The target is a beta-lactamase from Erysipelotrichales, possibly a single domain of it: MNKKEVKALEMKTKENDLEAIKTLAQAYFNGDGVKKSKGKAIELYTQGAELGDGECAYILGDYYERGLIVRQDYNKSRHFYMIAAKAHHPKATYKMGYYLEYGYGIYKDEKEAQKYYEEAKKLGYHA

The starting design is a minibinder of 64 residues: SAEEVTKDIRKAFPNPPEYLALFEETKKKAEESGDEEALVKALKELATKLNEELKKADDELLKQ

This is the structural model for those sequences.
Amino acid sequence: MNKKEVKALEMKTKENDLEAIKTLAQAYFNGDGVKKSKGKAIELYTQGAELGDGECAYILGDYYERGLIVRQDYNKSRHFYMIAAKAHHPKATYKMGYYLEYGYGIYKDEKEAQKYYEEAKKLGYHA
Amino acid sequence: SAEEVTKDIRKAFPNPPEYLALFEETKKKAEESGDEEALVKALKELATKLNEELKKADDELLKQ
Repeated sequence: MNKKEVKALEMKTKENDLEAIKTLAQAYFNGDGVKKSKGKAIELYTQGAELGDGECAYILGDYYERGLIVRQDYNKSRHFYMIAAKAHHPKATYKMGYYLEYGYGIYKDEKEAQKYYEEAKKLGYHA
Repeated sequence: SAEEVTKDIRKAFPNPPEYLALFEETKKKAEESGDEEALVKALKELATKLNEELKKADDELLKQ
């Protein structure tokens, strides 16, 4: 990716263009046409997730669950997985079931967990 | 047991100031009764209320 393409993406992200947000976040994550920056990638994924994008939200849920790029935080992980689940992300929906079953970032609730597991199956996810 | 429920609440809600105040109030009221079963019930009702507040916050954030 060249300087002109990066600048065009940066302008589009200021307009809340989700495809530009995701493309530029991946570019910062990989160092594609920009200096690699996990901080800038996280900022862009956060912007996309707060706009309701299921992919951005799932990625942040995973990052906070694992603590590989950010400090591990089950409460933030649950929050982003819930955003992704509301966008019908199959694996995030399964993760919400798992968090409710075991009490990660939310008090455990087996009945609610089963609802999420059933929904994840409807979305095509099988653990 | 009340100890197990307390552990589960702390795991789910590690340190928000709001839950600490509500938790201490709930625990105080139940301890005044001296009834272990009433304490467990009160703590579980607190946990359910905190879960519902999380759900409301999630819904509010995504209503736009």

The site on the target has two main parts. A loop from Gly103 to Lys108 offers backbone groups and the hydrophobic side chains of Ile106 and Tyr107. Beside it, a helix presents Asn75, Arg78, His79, Met82, Ile83 and Lys86, mixing polar and positive groups with nonpolar surface. The binder's first helix lies mainly against the target loop, while its third helix spans both parts.

All structures here are computed, as is every verdict on whether binding grows, weakens or holds; nothing is measured. Each variant is made from the best design so far, called the template, and compared with it. Mutations are always in the binder, and residues numbered above 64 always belong to the target.

Problem: In the third helix, Leu54 rests against target Arg78 and Ile106, while Asp58 forms a salt bridge with Arg78, hydrogen-bonds to His79 and touches Met82. What happens with alanine in place of Leu54 and tyrosine in place of Asp58?

Solution: The pair is predicted to be harmful. Ala54 hardly reaches Arg78, and Tyr58 lies against Met82, Ile83 and Lys86. Binder Asp59 also loses its salt bridge to Lys86. The new packing probably fails to repay the lost charge pairs and leucine contacts.

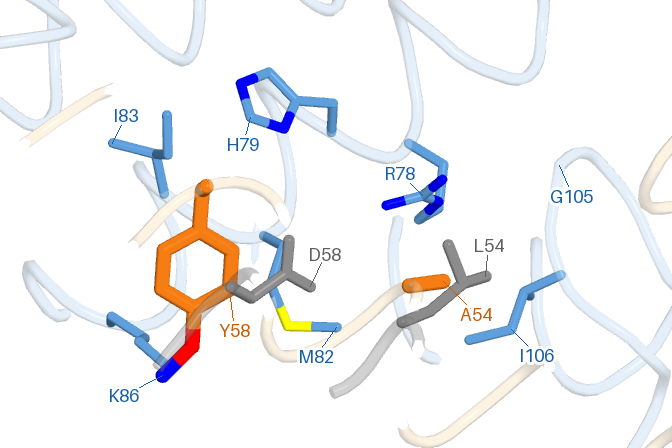
Tyrosine at 58 and alanine at 54 near target Arg78, Met82 and Ile106, with old side chains gray, new ones orange and target residues blue. Each close-up shows one of several predicted models, with close polar atoms joined by dashes; a bond that most other predictions lack is treated as absent in the text.

Problem: Asp58 engages Arg78, His79 and Met82 on the target helix. How does leucine in place of Asp58 fare as the only mutation?

Solution: It is predicted to be very harmful, and the binder cannot be placed reliably. Leucine has a similar shape but no charge or hydrogen-bonding groups, which suggests that the carboxylate is what suits Arg78 and His79.

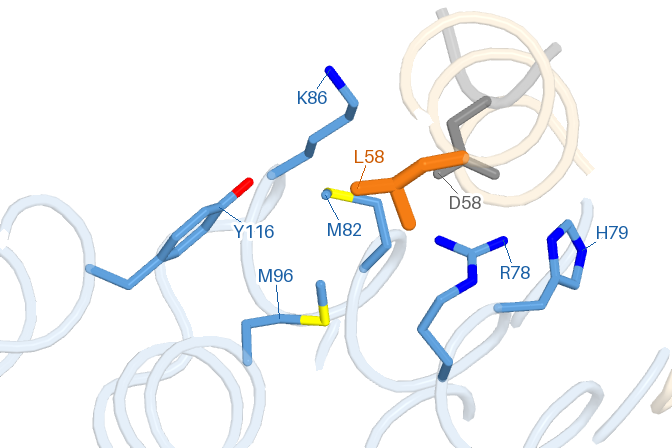
Leucine at 58, laid onto the template's pose near target Arg78, His79 and Met82.

Problem: Leu54 touches both Arg78 and Ile106, linking the two parts of the site. What does phenylalanine in place of Leu54 do?

Solution: This mutation is predicted to be strongly harmful. The ring keeps Arg78 but loses Ile106. Hydrophobic character alone seems insufficient here, and leucine's shape may fit where a flat ring cannot.

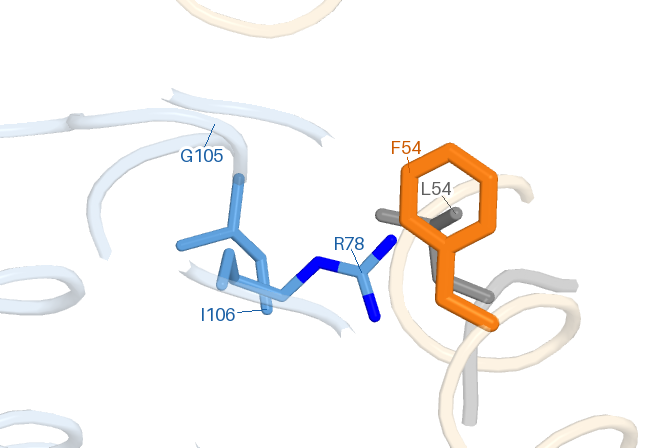
Phenylalanine at 54 with target Arg78, Gly105 and Ile106.

Problem: Asp8, in the first helix, lies against target Tyr107 and forms a salt bridge with Lys108. What follows from tyrosine in place of Asp8?

Solution: The prediction is that it is very harmful. No dependable model of the complex emerges. A neutral ring cannot keep the salt bridge, which may help hold this helix on the target loop.

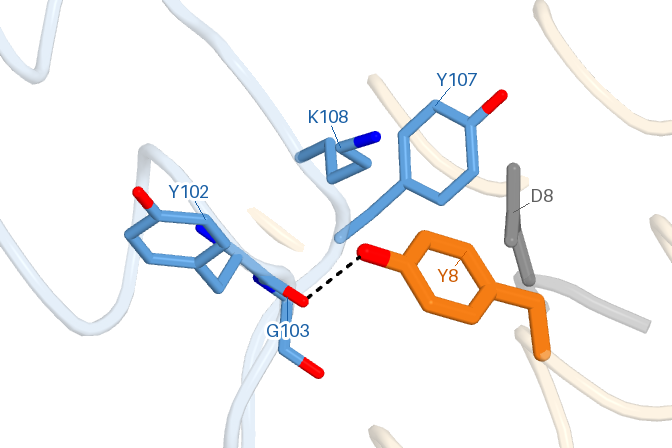
Tyrosine at 8 with target Tyr107 and Lys108.

Problem: In the first helix, Lys11 hydrogen-bonds to the backbone of target Tyr102 and leans on Tyr104. Ala12 sits against Ile106 and Tyr107, its backbone bonded to Asn75. What about tyrosine in place of Lys11 and leucine in place of Ala12?

Solution: Together they are predicted to be severely harmful, leaving the binder's position uncertain. Loss of the lysine's hydrogen bond or crowding at position 12 could each be responsible.

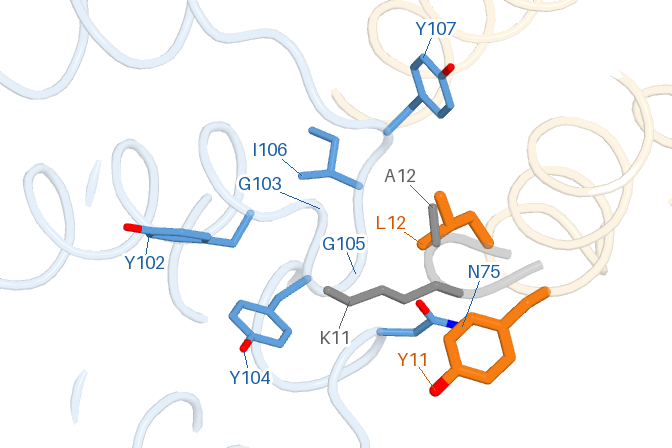
Leucine at 12 and tyrosine at 11 with target Asn75 and Tyr102 through Tyr107.

Problem: Lys11 contacts target Tyr102 and Tyr104, whereas Lys44, in the third helix, only grazes Tyr107. How does a variant fare with leucine in place of Lys11 and glycine in place of Lys44?

Solution: The combination is predicted to be very harmful. Leu11 touches Gly103 but cannot donate the hydrogen bond to Tyr102, and Gly44 makes no lasting contact. The missing bond may matter, and glycine may also loosen the helix.

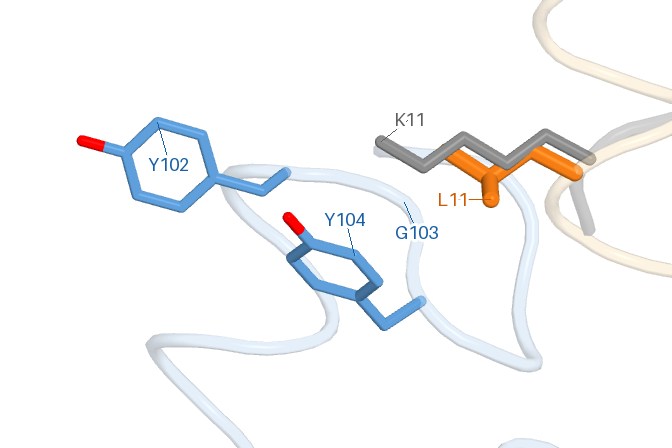
Leucine at 11 with target Tyr102, Gly103 and Tyr104.

Problem: Ile9, in the first helix, presses on target Tyr107, and Leu54 on Arg78 and Ile106. What comes of phenylalanine in place of Ile9 and glutamine in place of Leu54?

Solution: These mutations are predicted to be harmful. Phe9 scarcely meets Tyr107. Gln54 keeps Arg78 and hydrogen-bonds to the backbone of Gly105, but gives up Ile106. The new bond apparently does not offset poorer packing on the target loop.

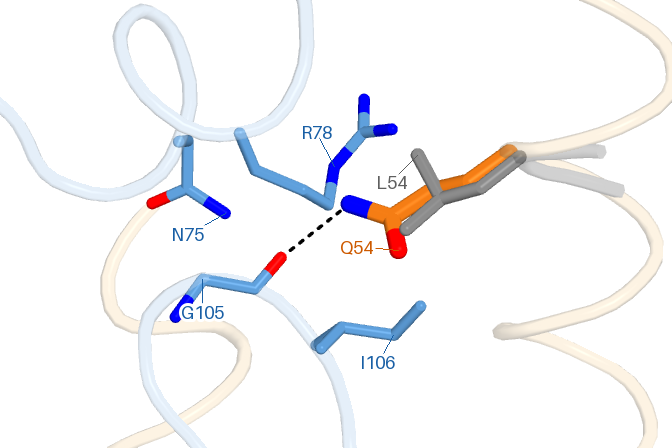
Glutamine at 54 with target Arg78, Gly105 and Ile106.

Problem: Phe13, in the loop after the first helix, lies against target Tyr107. Glu53, in the third helix, has no regular partner on the target. What results from tyrosine in place of Phe13 and lysine in place of Glu53?

Solution: The pair is predicted to be helpful, and both mutations enter the template. Tyr13 only brushes Ile106 and Tyr107, Lys53 makes no persistent contact, and binder Leu62 now reaches Met82. These contacts do not clearly explain the gain, and neither mutation can be credited alone.

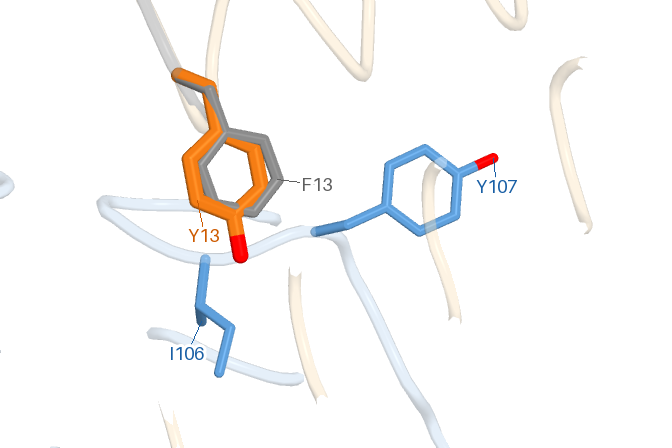
Tyrosine at 13 with target Ile106 and Tyr107.

Problem: Lys11 still bonds to the backbone of Tyr102 and touches Tyr104, and Leu54 still spans Arg78 and Ile106. What happens with methionine in place of Lys11 and asparagine in place of Leu54?

Solution: A strongly harmful effect is predicted. Met11 retains Tyr104 without the hydrogen bond, and Asn54 retains Arg78 without Ile106. Each position gives up one hold on the target, which plausibly accounts for the decline.

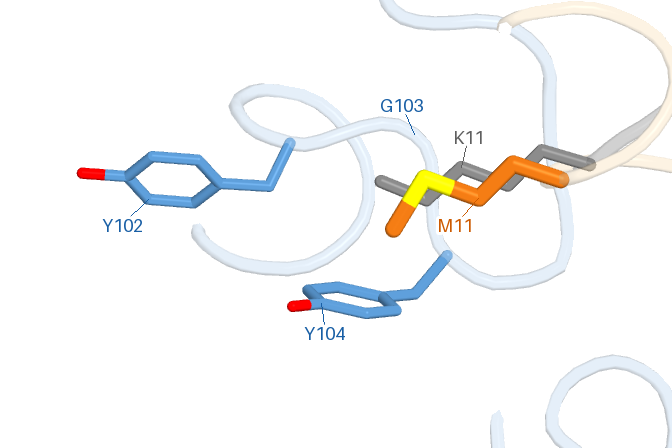
Methionine at 11 with target Tyr102, Gly103 and Tyr104.

Problem: In this template Asp58 pairs with target Arg78 and touches Met82, a helical turn from where Leu54 meets Arg78 and Ile106. What about proline in place of Leu54 and asparagine in place of Asp58?

Solution: They are predicted to be very harmful, and no convincing binding arrangement is found. Proline tends to break helices and asparagine lacks the charge for a salt bridge, so either could unseat the third helix.

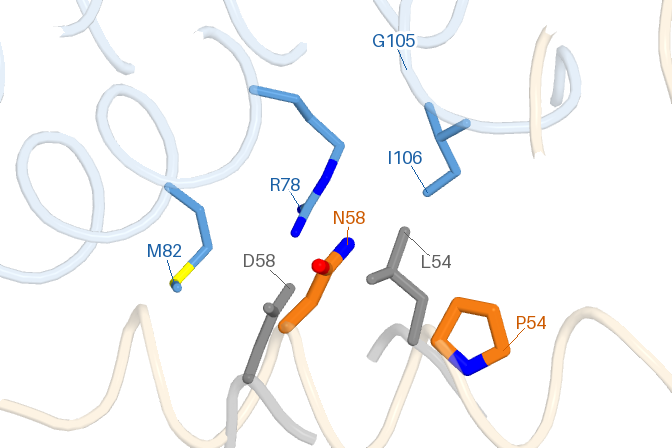
Asparagine at 58 and proline at 54, laid onto the template's pose near target Arg78, Met82 and Ile106.

Problem: Ala12 nestles against Ile106 and Tyr107 with its backbone bonded to Asn75. Lys55, in the third helix, only just reaches target Glu112 in this template. How do serine in place of Ala12 and arginine in place of Lys55 fare?

Solution: The two are predicted to be highly harmful. Yet Ser12 keeps the packing and hydrogen-bonds to the backbones of Gly103 and Ile106, while Arg55 forms a salt bridge with Glu112. Apart from the lost bond to Asn75, the contacts offer little explanation, though burying a hydroxyl may carry a cost.

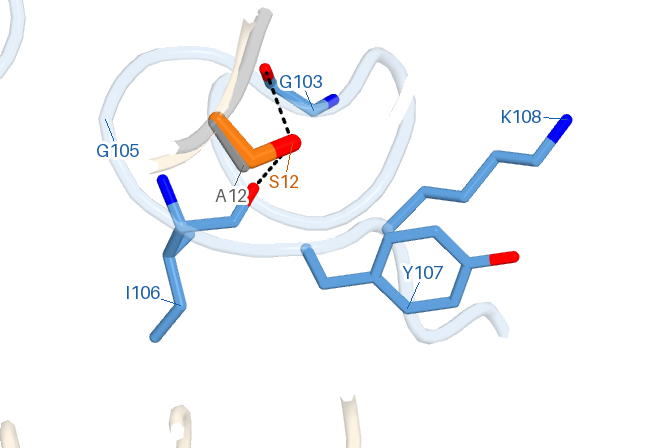
Serine at 12 with target Gly103, Ile106 and Tyr107.

Problem: Pro14, in the binder's loop, rests on target Asn75. What does isoleucine in place of Pro14 do?

Solution: It is predicted to be very harmful. Ile14 makes only glancing contact with Asn75, although binder Asn15 now touches and hydrogen-bonds to that residue. Proline's value may lie more in shaping the loop than in its own contact.

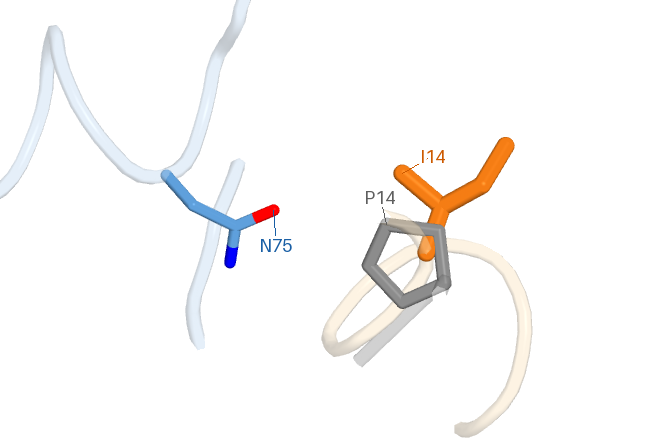
Isoleucine at 14 with target Asn75.

Problem: Pro14 touches Asn75. Asn51, in the third helix, lies against target Ile106 and Tyr107 and hydrogen-bonds to the latter's backbone. What follows from alanine in place of Pro14 and valine in place of Asn51?

Solution: This pairing is predicted to be severely harmful, with no trustworthy placement of the binder. Valine's side chain cannot bond to the target backbone, and alanine makes the loop less rigid. Both may contribute.

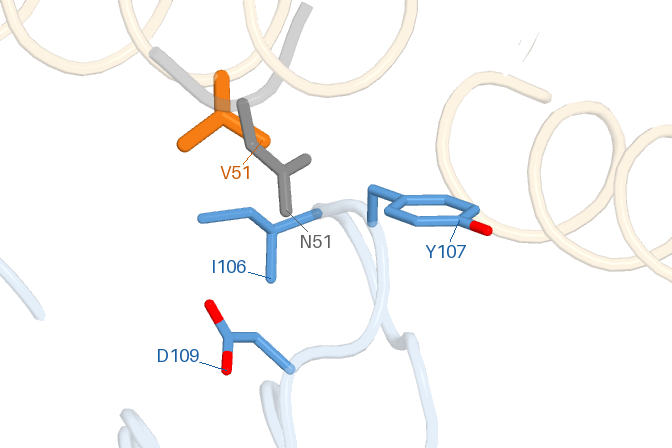
Valine at 51 with target Ile106, Tyr107 and Asp109.

Problem: Pro16, in the binder's loop, has no consistent contact with the target, and Lys44 skims Tyr107. What comes of isoleucine in place of Pro16 and glutamate in place of Lys44?

Solution: Together they are predicted to be helpful, and the variant becomes the template. Ile16 meets Asn75 as Pro14 leaves it, while Glu44 remains marginal. Binder Asn15 gains contact with Asp73 and a hydrogen bond to the backbone of Tyr74, and Ala12 bonds to Ile106 backbone to backbone. A better-seated loop is a likely reason, though the charge reversal at 44 may contribute.

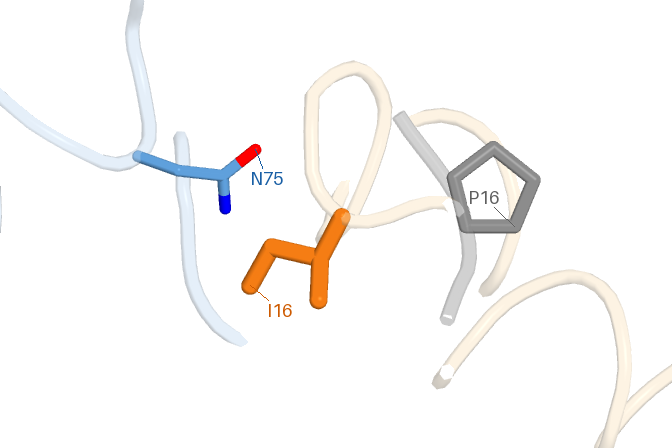
Isoleucine at 16 with target Asn75, the earlier binder laid onto the variant's pose.

Problem: Leu54 contacts Arg78 and Ile106, and Lys55 now forms a salt bridge with target Glu112. What results from isoleucine in place of Leu54 and methionine in place of Lys55?

Solution: The mutations are predicted to be harmful. Ile54 holds only Arg78, and Met55 trades the salt bridge for contact with Met82, Ile106 and Tyr116. Added nonpolar contact seems a poor exchange for leucine's fit and the charge pair.

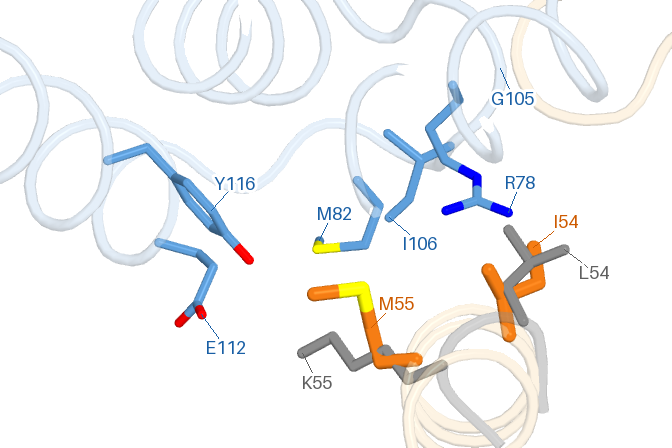
Methionine at 55 and isoleucine at 54 with target Arg78, Met82, Ile106, Glu112 and Tyr116.

Problem: Asp58 engages Arg78, His79 and Met82, while Leu62, just past the third helix, lies on target Ile83 and Lys86. What happens with lysine in place of Asp58 and lysine in place of Leu62?

Solution: The effect is predicted to be very harmful, and the complex cannot be modelled with confidence. Both lysines would face a positive stretch of the target, so repulsion from Arg78 and Lys86 is a reasonable inference.

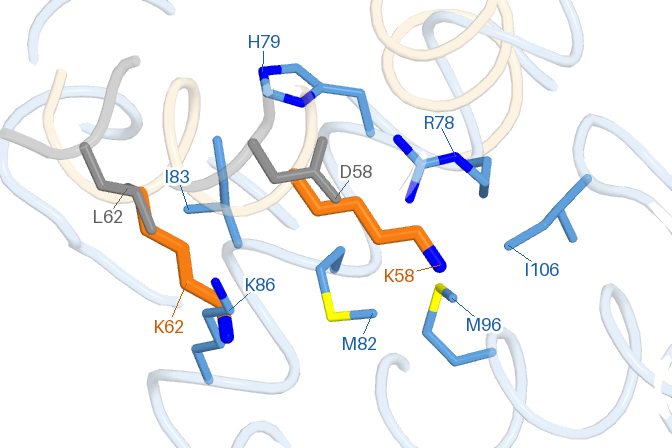
Lysines at 58 and 62, laid onto the template's pose near target Arg78, His79, Ile83 and Lys86.

Problem: Asn51 touches Ile106 and Tyr107 and bonds to the Tyr107 backbone. Farther along the third helix, Asp59 forms a salt bridge with target Lys86. How do valine in place of Asn51 and tyrosine in place of Asp59 fare?

Solution: They are predicted to be strongly harmful. The binder docks differently, with Val51 on Asn75 and Tyr59 against Leu100, Ile106, Tyr107 and Asp109, hydrogen-bonding to the last. Removing both polar anchors probably undermines the original alignment.

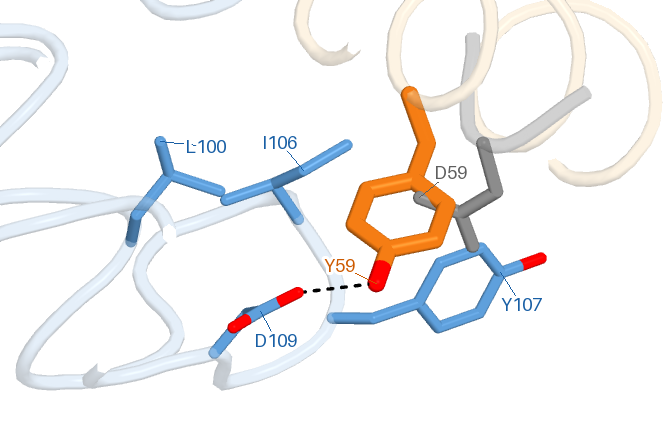
Tyrosine at 59 with target Leu100, Ile106, Tyr107 and Asp109, the earlier binder laid onto the variant's pose.

Problem: Leu61, at the end of the third helix, leans on target His79. What does serine in place of Leu61 do?

Solution: This mutation is predicted to be helpful and joins the template. Ser61 hydrogen-bonds to His79. The gain belongs to this position alone, and a small polar partner appears to suit the histidine ring better than a hydrophobic one.

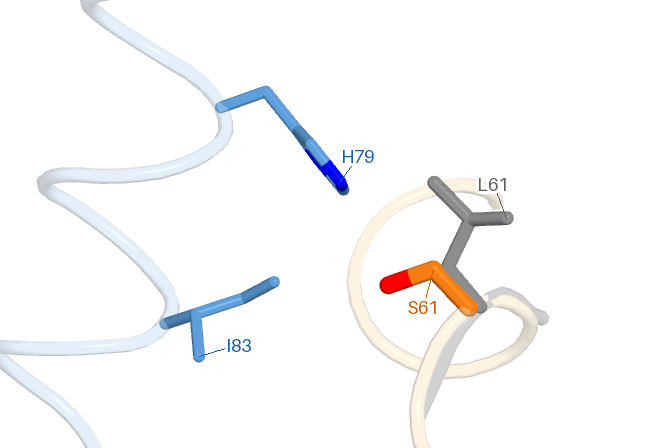
Serine at 61 with target His79 and Ile83.

Problem: Glu44 lightly touches target Tyr107, and Ser61 hydrogen-bonds to His79. What follows from lysine in place of Glu44 and leucine in place of Ser61?

Solution: Restoring these residues is predicted to be harmful. Lys44 is as peripheral as the glutamate, while Leu61 touches His79 without a hydrogen bond. That agrees with the predicted preference for serine at 61 and leaves the role of position 44 unresolved.

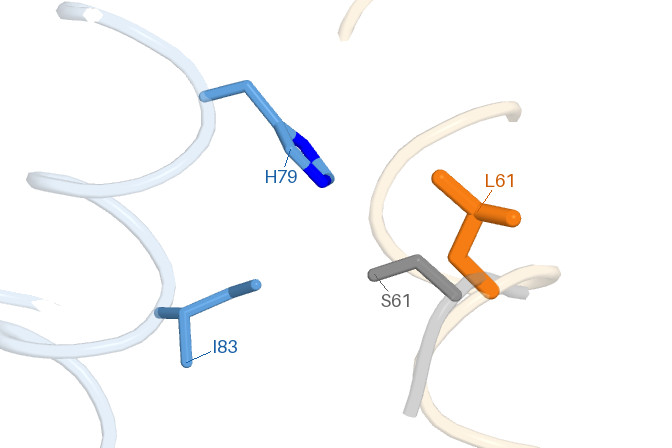
Leucine at 61 with target His79 and Ile83.

The best design overall is the template that gained Ser61: SAEEVTKDIRKAYPNIPEYLALFEETKKKAEESGDEEALVKALEELATKLNEKLKKADDESLKQ

It differs from the start by Tyr13, Ile16, Glu44, Lys53 and Ser61. It is predicted to be far better than the starting design, and its interface is modelled with confidence.

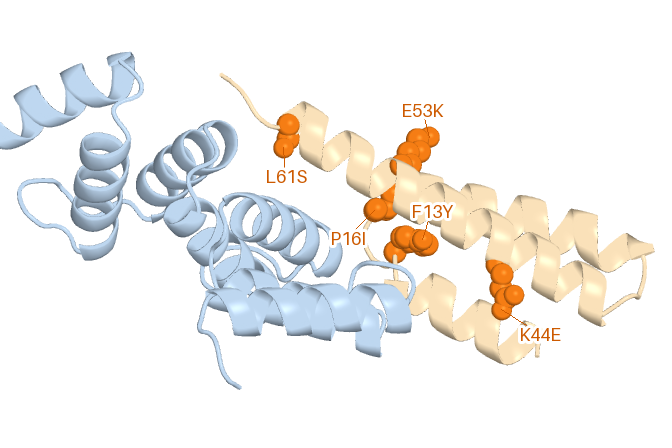
The whole final complex, with the target pale blue, the binder pale orange and side chains that differ from the start as orange spheres.

Along the target helix, the predictions favor acidic and small polar partners: binder Asp58 for Arg78 and His79, and Ser61 for His79. Between that helix and the target loop they favor leucine at 54, since every replacement that can be modelled loses its contact with Ile106. Single mutations support these three choices. Asp59 facing Lys86, Lys55 facing Glu112 and Leu62 on Ile83 also appear useful, but are changed only alongside other residues.

Around the target loop, the predictions favor Asp8 for Lys108, compact nonpolar side chains at 9 and 12 against Tyr107, and Lys11 and Asn51 to hydrogen-bond with the target backbone. Of these, only Asp8 is tested alone. In the binder's own loop they favor keeping Pro14, with Asn15 and Ile16 meeting Asn75. The predicted benefit of Ile16 is shared with Glu44, as that of Tyr13 is with Lys53.

The predictions argue against positive charge opposite Arg78 and Lys86, aromatic replacements at 8 or 54, and trading salt bridges or backbone hydrogen bonds for hydrophobic bulk. Less directly, they also discourage proline or glycine in the third helix.